# Fitting a minibinder to a lipid-binding fold

How can a small protein satisfy a site where greasy side chains lie among charged ones? Hydrophobic surfaces call for a close fit, while charges need either partners or access to water. The target here, a lipocalin/cytosolic fatty-acid binding domain-containing protein from Ditrysia, presents both kinds of chemistry to a 63-residue minibinder.

Target sequence: MDEFLELKYVLVESENFDDYLTFIGIGYFARKVAINLKPVQSLRKNHDGTYSFDFTSSVTSYTITFTPGVEFEEVKPDGVKAKSIITFEGNKMIHIQGEQNGTTSEHVREFYEDQLIVTTTANGFDKTAIRKYQRIY

Starting binder: QPPADPSADMALMILRRLRRIEGVTIVDERANGRITLYFRSRAAFERYKDLLTEVGVDAVLVQ

In silico complex, binder last:
């Protein structure tokens, strides 16, 4: 994983992402904005051994700070809370999100020198969402 | 609320900002898959039109 720290990846392709957002209950307006965003992702390691995962667009940014293998709470912009755990397996960052009612999503981020592939699944979702990012040099 | 992708979280942040714009009406044209915001203020229209273009939302100034 260390070889991918500080690398920046911009979204270039999405498949089934609108279907995923519909499944998890995101409203129509928010879905249309989300499918048109082209965020940049980057992972960094902090001095205290935690990691920060940054999402950046021209209009806003969002950061997740975590310790691998340690459950943490994500507070969504609407105030809703989710419990998450992030682990590393080789070149993969595995992010499991759960909410109180048992719904879970899994985001697998597979890092390469020139691309980042994000595969999203969820309990009860009959498809796989795939988002491909290209490295910015 | 179900867990959301970070892109969905960013979209919700943008929606919150747009809802604060004075004199703006959102029209959902689901038949063609487009969303149009109608602005009664030229200043607001000029300020946000580039953002809206980036996220695939049409902006129209109504005078």
């Amino acid at each position: 994983m260390d070889e991918f720290l500080e690398l920046k990846y911009v979204l270039v392709e999405s498949e089934n992402f609108d279907d995923y957002l519909t499944f998890i209950g995101i409203g129509y307006f928010a879905r249309k904005v989300a499918i048109n965003l082209k965020p940049v992702q980057s992972l960094r390691k902090n001095h205290d051994g935690t990691y920060s995962f940054d999402f950046t667009s021209s209009v806003t940014s969002y950061t997740i700070t975590f310790t691998p293998g340690v459950e943490f709470e994500e507070v969504k912009p609407d105030g809703v809370k989710a419990k998450s755990i992030i682990t590393f397996e080789g070149n993969k960052m595995i992010h499991i999100q759960g909410e109180q009612n048992g719904t879970t999503s899994e985001h697998v981020r597979e890092f390469y020198e020139d691309q980042l592939i994000v595969t999203t699944t969820a309990n009860g979702f009959d498809k796989t969402a795939i988002r491909k990012y290209q490295r910015i040099y | 609320q179900p867990p959301a992708d970070p892109s969905a979280d960013m979209a919700l942040m943008i929606l919150r900002r747009l809802r604060r714009i004075e004199g703006v009406t959102i029209v959902d044209e689901r038949a063609n898959g487009r969303i149009t915001l109608y602005f009664r203020s030229r200043a607001a229209f000029e300020r946000y039109k580039d953002l809206l273009t980036e996220v695939g939302v049409d902006a129209v100034l109504v005078q």

Nothing here is measured: the structures are predicted, and every effect on binding is judged from a model's rating of the interface. Each round alters the parent sequence, meaning the best design so far, and its changes carry forward only if the variant ranks higher.

## Round 1: D5→Y

Binder D5, in the opening loop, rests against target F17 and forms a salt bridge with target R131. What happens with tyrosine in its place?

Result: The variant ranks lower. The model cannot place it with confidence, so no contacts explain the loss, though the ring may be too bulky here.

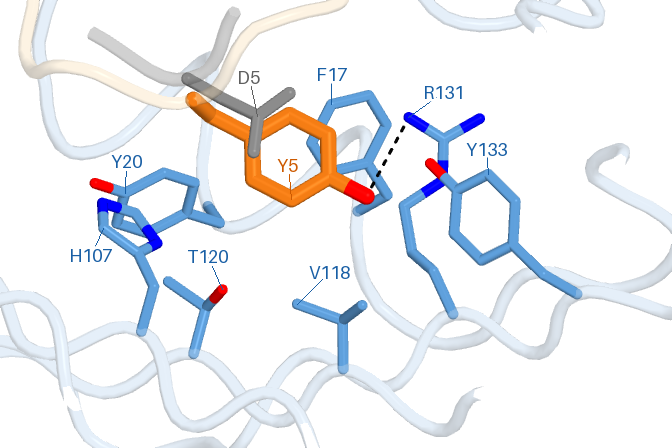
D5→Y, with the old side chain gray, the new one orange, and target residues including F17, Y20 and R131 blue. Each close-up shows one of several predicted models, with close polar atoms joined by dashes; the text counts only contacts that most of the models share.

## Round 2: G33→D

On the binder's second strand, G33 only grazes target Y28 and K32. How does aspartate compare?

Result: The predicted effect is positive, and D33 joins the parent sequence. It hydrogen-bonds to target Y28 and makes both a salt bridge and a backbone hydrogen bond with K32. Pairing an acid with that lysine plausibly helps in this sequence.

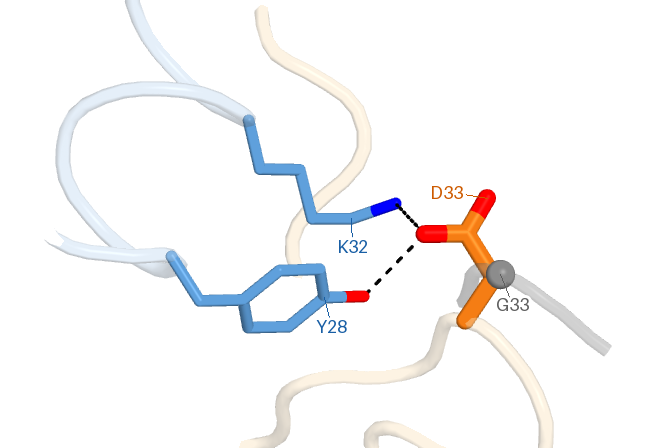
G33→D beside target Y28 and K32.

## Round 3: I14→L

In the parent sequence, I14 on the first helix touches target V59. Does its isomer, leucine, make a difference?

Result: A large predicted gain follows, and the change is kept. L14 reaches target V33 as well as V59. With its branch farther from the backbone, leucine probably fits better between these valines, and it also generally suits helices.

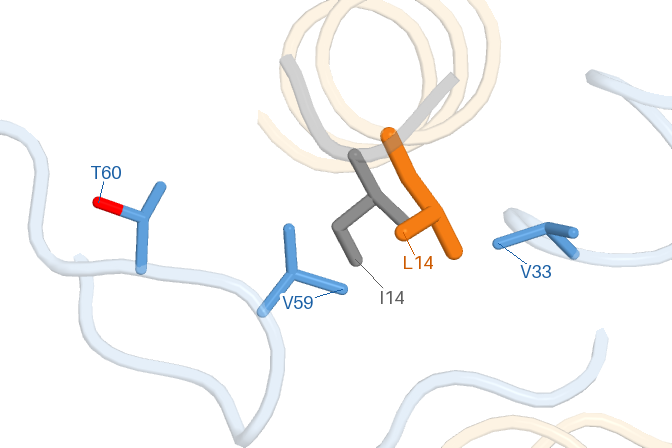
I14→L with target V33, V59 and T60.

## Round 4: I35→Q

Binder I35, on the second strand, lies against target Y28, F29 and K32. What does a polar glutamine do here?

Result: It scores below the parent sequence. Q35 still meets target Y28 and F29 but no longer touches K32, which may account for part of the loss.

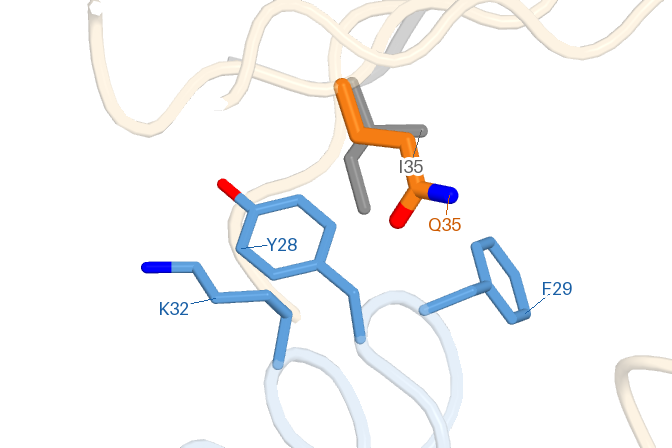
I35→Q facing target Y28, F29 and K32.

## Round 5: P3→R

P3, in the binder's opening loop, contacts target E99. How does the model treat arginine there?

Result: The ranking is about level, so proline stays. R3 forms a salt bridge with target E99 and backbone hydrogen bonds with K76 and Q97. The cost of ordering a flexible end and displacing water may offset these bonds.

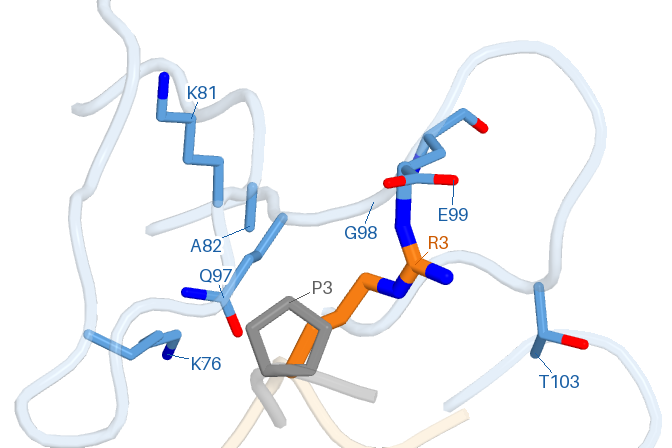
P3→R near target K76, Q97 and E99.

## Round 6: L15→E, I35→S and G56→K

Binder L15 on the first helix touches target F29, strand residue I35 meets target Y28, F29 and K32, and loop residue G56 skims target K32 and N36. What comes of placing glutamate, serine and lysine at these respective positions?

Result: The combination ranks higher and becomes the parent sequence. E15 keeps target F29, S35 keeps target F29 and K32, and K56 settles against target N36. Elsewhere, binder R16 gains a salt bridge with target D78, and binder L37 meets target F29. These added contacts may help, but no single change can be credited.

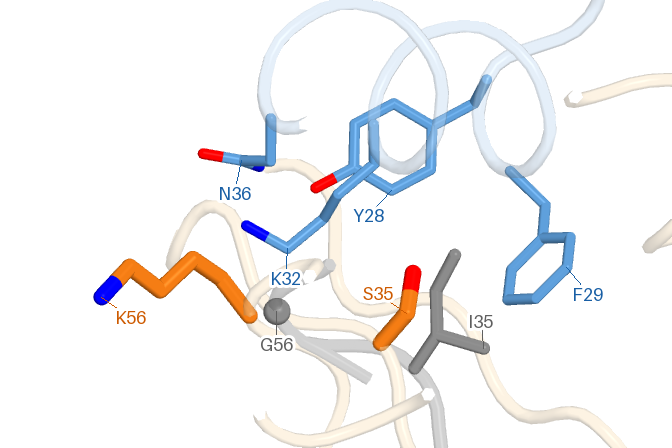
I35→S and G56→K with target Y28, F29, K32 and N36.

## Round 7: D33→G

Binder D33 hydrogen-bonds to target Y28 and pairs with the charge of K32. What if this strand position returns to glycine?

Result: The predicted effect is neutral, and D33 remains. Glycine gives up both interactions but holds the backbone hydrogen bond to target K32. The aspartate's earlier advantage apparently depends on the surrounding sequence.

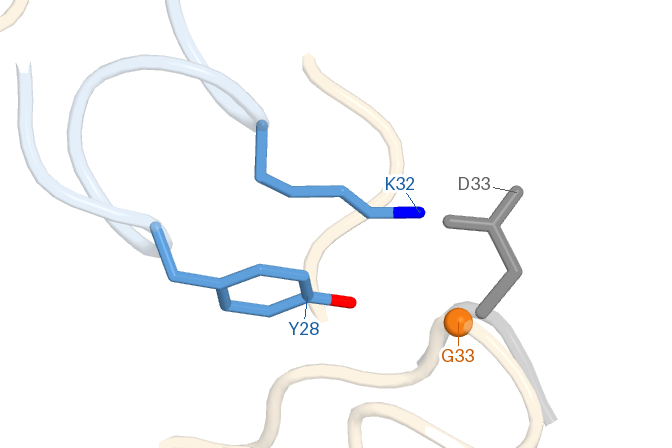
D33→G next to target Y28 and K32.

## Round 8: D5→A

Binder loop residue D5 still touches target F17 and bridges to R131. How does a small, uncharged alanine fare?

Result: It scores about even with the parent sequence and is not adopted. A5 retains target F17 without the salt bridge. That bridge thus looks dispensable, which points to size as tyrosine's problem in round 1.

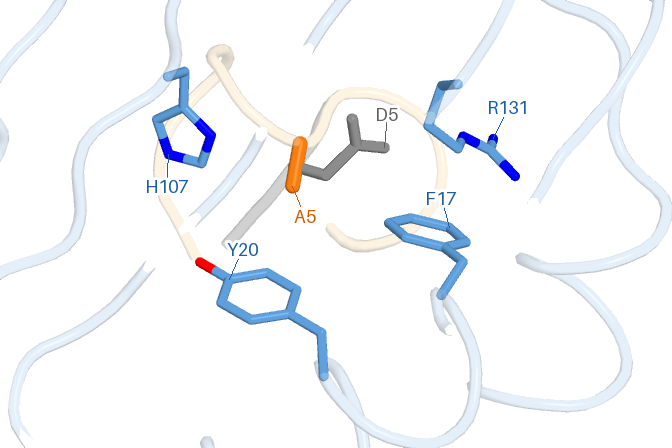
D5→A among target F17, Y20, H107 and R131.

## Round 9: M10→F, S35→I and L37→F

M10, on the binder's first helix, contacts target F55, V59 and T60. On its second strand, S35 touches target F29 and K32, and binder L37 also meets F29. What is the effect of two phenylalanines and a restored isoleucine?

Result: By the model, this variant is far less likely to bind. F10 keeps target T60 but trades F55 and V59 for target L37, S57, S61 and Y62. I35 regains target Y28, and F37 stays on target F29. Binder S7 loses target F17 and binder L14 loses target V59, suggesting a displaced helix, although the blame cannot be pinned on one change.

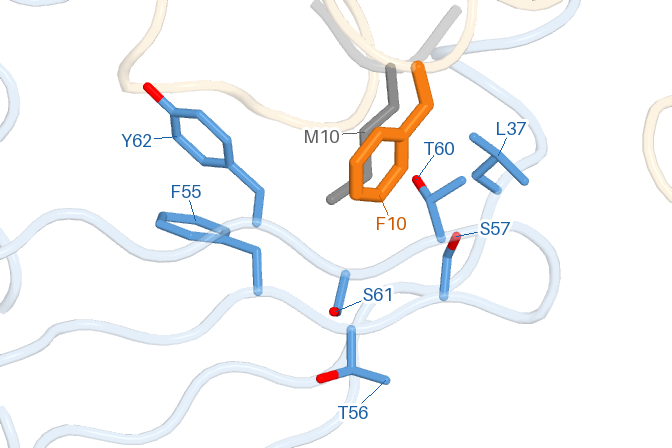
M10→F amid target L37, F55, T60 and Y62.

## Round 10: A11→V

A11, on the binder's first helix, sits against target helix residues A30, V33 and A34. How does the slightly larger valine compare?

Result: The predicted loss is large. V11 has the same neighbors, but binder S7 parts from target F17 and A34, and binder M10 from target V59. There is probably too little room for a branched side chain, which would wedge the helices apart.

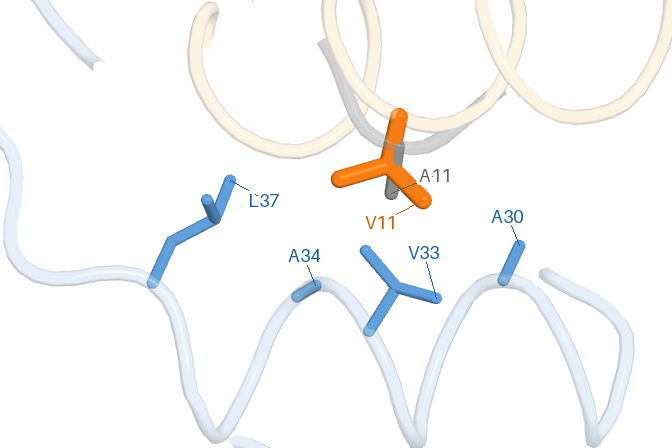
A11→V against target A30, V33, A34 and L37.

## Round 11: A4→W

A4, in the binder's opening loop, makes a backbone hydrogen bond with target K76. What follows when it becomes tryptophan?

Result: The ranking hardly moves, and alanine stays. W4 spreads across target F55, Y62, E74, K76, H95 and Q97, while binder R16 loses its salt bridge with target D78. Gains and losses may cancel.

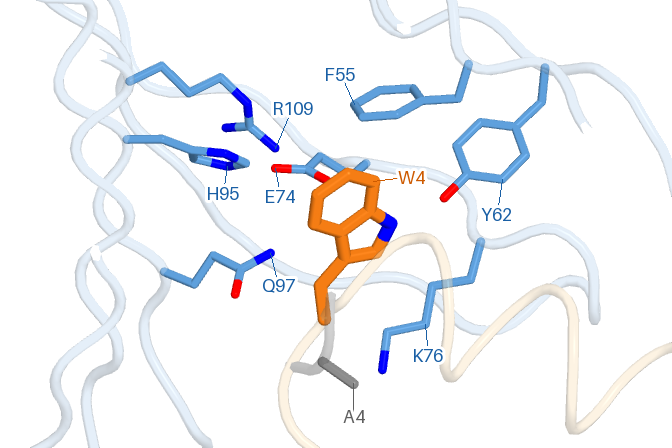
A4→W with target F55, Y62, K76 and H95.

## Round 12: P6→Y, S35→F and V55→N

Binder P6 begins the first helix against target F55, and strand residue S35 touches target F29 and K32. On the second helix, binder V55 meets target V33, N36 and L37, with a backbone hydrogen bond to N36. How do tyrosine, phenylalanine and asparagine perform together?

Result: The design ranks far lower. Y6 lies among target F53, F55 and Y62 and hydrogen-bonds to E74, and F35 adds target Y28. However, N55 makes only glancing contact, and binder E54 loses its hydrogen bond to target S58. A loosened second helix is one possible cause, though either new ring could contribute.

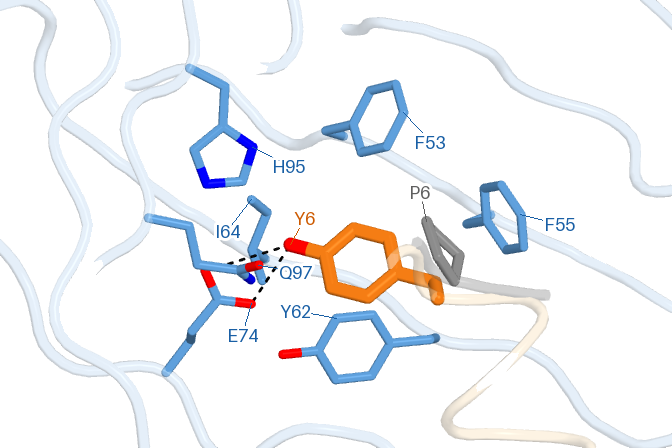
P6→Y near target F53, F55, Y62 and E74.

## Round 13: A8→Q

A8, on the binder's first helix, touches target I26. Does a longer, polar glutamine alter the prediction?

Result: There is no clear difference, so A8 is retained. Q8 reaches target L21 as well as I26, while binder L12 loses target A30. This position seems to have spare room that brings no reward when glutamine fills it.

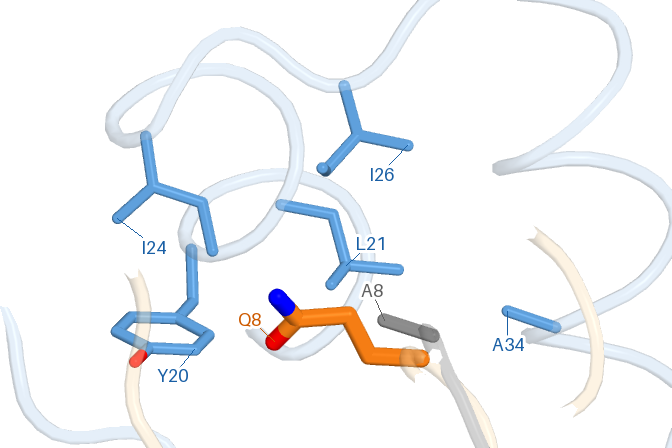
A8→Q beside target L21, I24 and I26.

## Round 14: P2→V, L14→M and E15→V

Binder loop residue P2 contacts target I24. On the first helix, L14 spans target V33 and V59, and E15 leans on target F29. What happens with methionine at 14 and valine at the other two?

Result: The predicted effect is negative. V2 moves to target I64, M14 keeps only target V59, and V15 adds target A30, which binder A11 loses. Losing target V33 would fit the lesson of round 3, but the methionine is not tested alone.

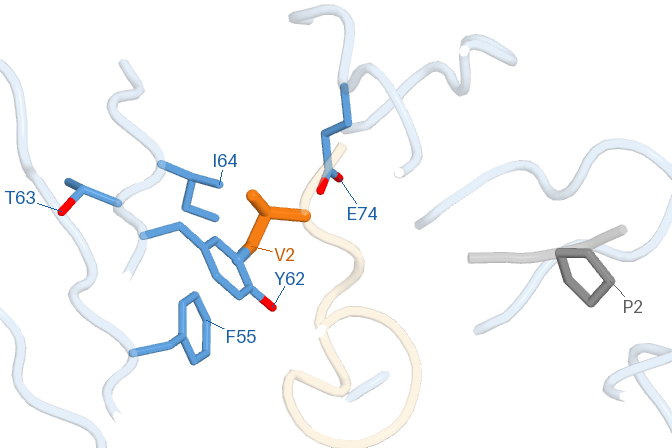
P2→V near target F55, Y62 and I64, with the old binder superimposed on the new pose.

## Round 15: P3→Q

Binder P3 lies next to target E99. How does glutamine do at this loop position?

Result: It ranks alongside the parent sequence, which stands. Q3 hydrogen-bonds to target E74 and makes a backbone hydrogen bond with Q97, while binder D9 fits less closely against target K76 and P77. As with arginine, extra polar bonds here seem to offer no net benefit.

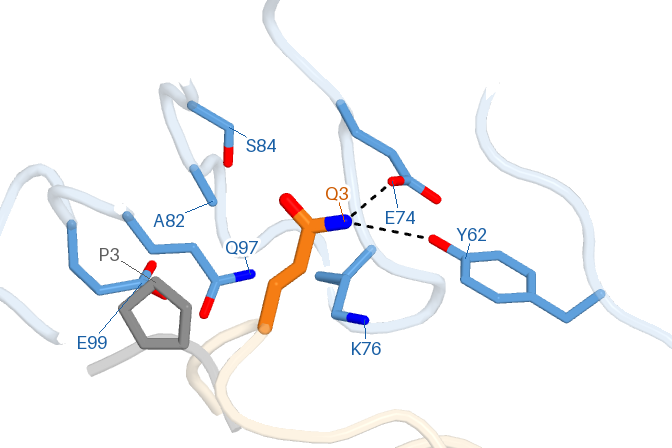
P3→Q with target E74, Q97 and E99.

## Round 16: P2→Q

Near the tip of the binder's opening loop, P2 rests on target I24. What does glutamine bring?

Result: Neither a gain nor a loss is predicted, and proline stays. Q2 touches target E99 instead, suggesting that this end of the chain can change partners at little cost.

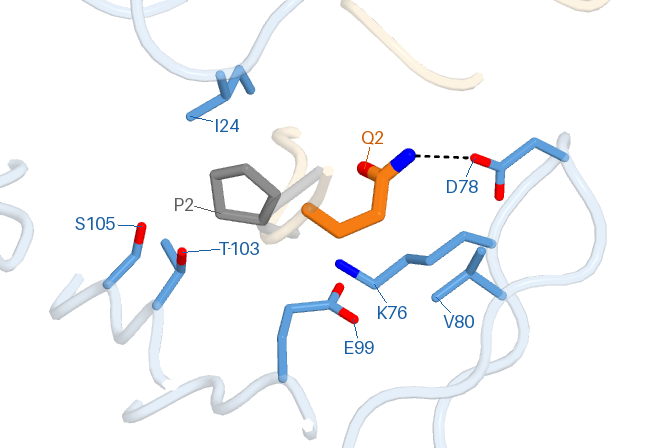
P2→Q near target I24, K76 and E99.

## Round 17: V55→L

V55, on the binder's second helix, contacts target V33, N36 and L37. Is leucine better, worse or equivalent?

Result: The two score about the same, so valine remains. L55 preserves those contacts and the backbone hydrogen bond to target N36. Either aliphatic side chain appears able to cover this patch.

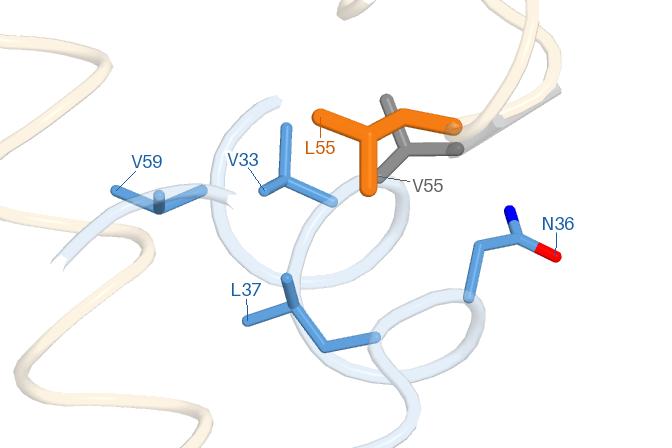
V55→L against target V33, N36, L37 and V59.

## Round 18: P2→F

Binder P2 offers target I24 a small, rigid ring. What if the loop carries an aromatic phenylalanine instead?

Result: The prediction is essentially unchanged, and the variant is set aside. F2 lies against target K76 and E99, again consistent with a chain end that contributes little wherever it settles.

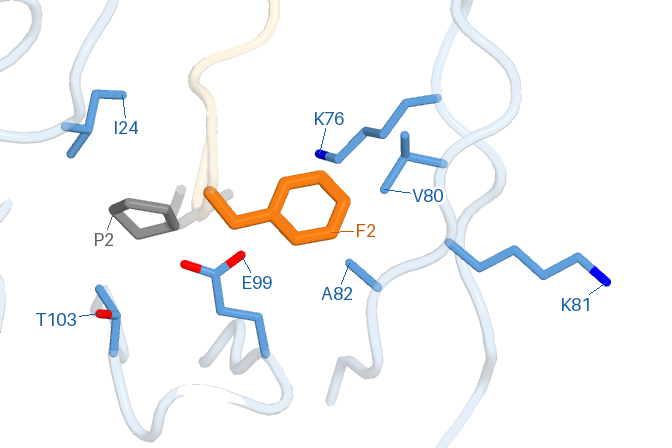
P2→F with target I24, K76, V80 and E99.

## What does this target want from a binder?

The best design is the one from round 6, carrying I14→L, L15→E, G33→D, I35→S and G56→K. It ranks far above the start, and its interface is predicted with confidence.

Final binder: QPPADPSADMALMLERRLRRIEGVTIVDERANDRSTLYFRSRAAFERYKDLLTEVKVDAVLVQ

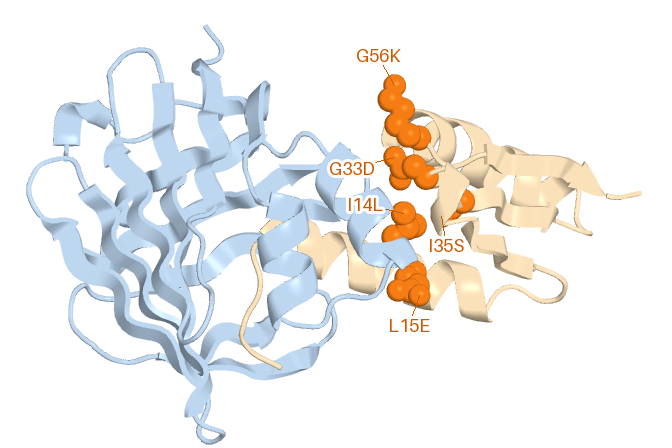
The whole final complex, with the target pale blue, the binder pale orange, and side chains that differ from the start as orange spheres.

The predictions chiefly favor a closely fitted first helix. They prefer a small alanine at binder position 11, against target A30, V33 and A34, and leucine at 14, spanning target V33 and V59. In the best design, flexible M10 meets target F55, V59 and T60, while binder S7 hydrogen-bonds to target R131 and binder D9 pairs with target K76, though none of these three is tested alone.

Around that helix, the binder's second strand covers target Y28, F29 and K32. Aspartate at binder position 33 is helpful or neutral depending on context, and E15, S35 and K56 are favored as a group. Valine or leucine serves at binder position 55.

The predictions argue against valine at binder position 11, tyrosine at 5 and glutamine at 35. They also disfavor the combinations containing phenylalanine at 10, asparagine at 55 or methionine at 14. New contacts from single changes at positions 2, 3, 4 and 8 leave the ranking about level, so the model appears to value the fit of the helix over the amount of surface touched.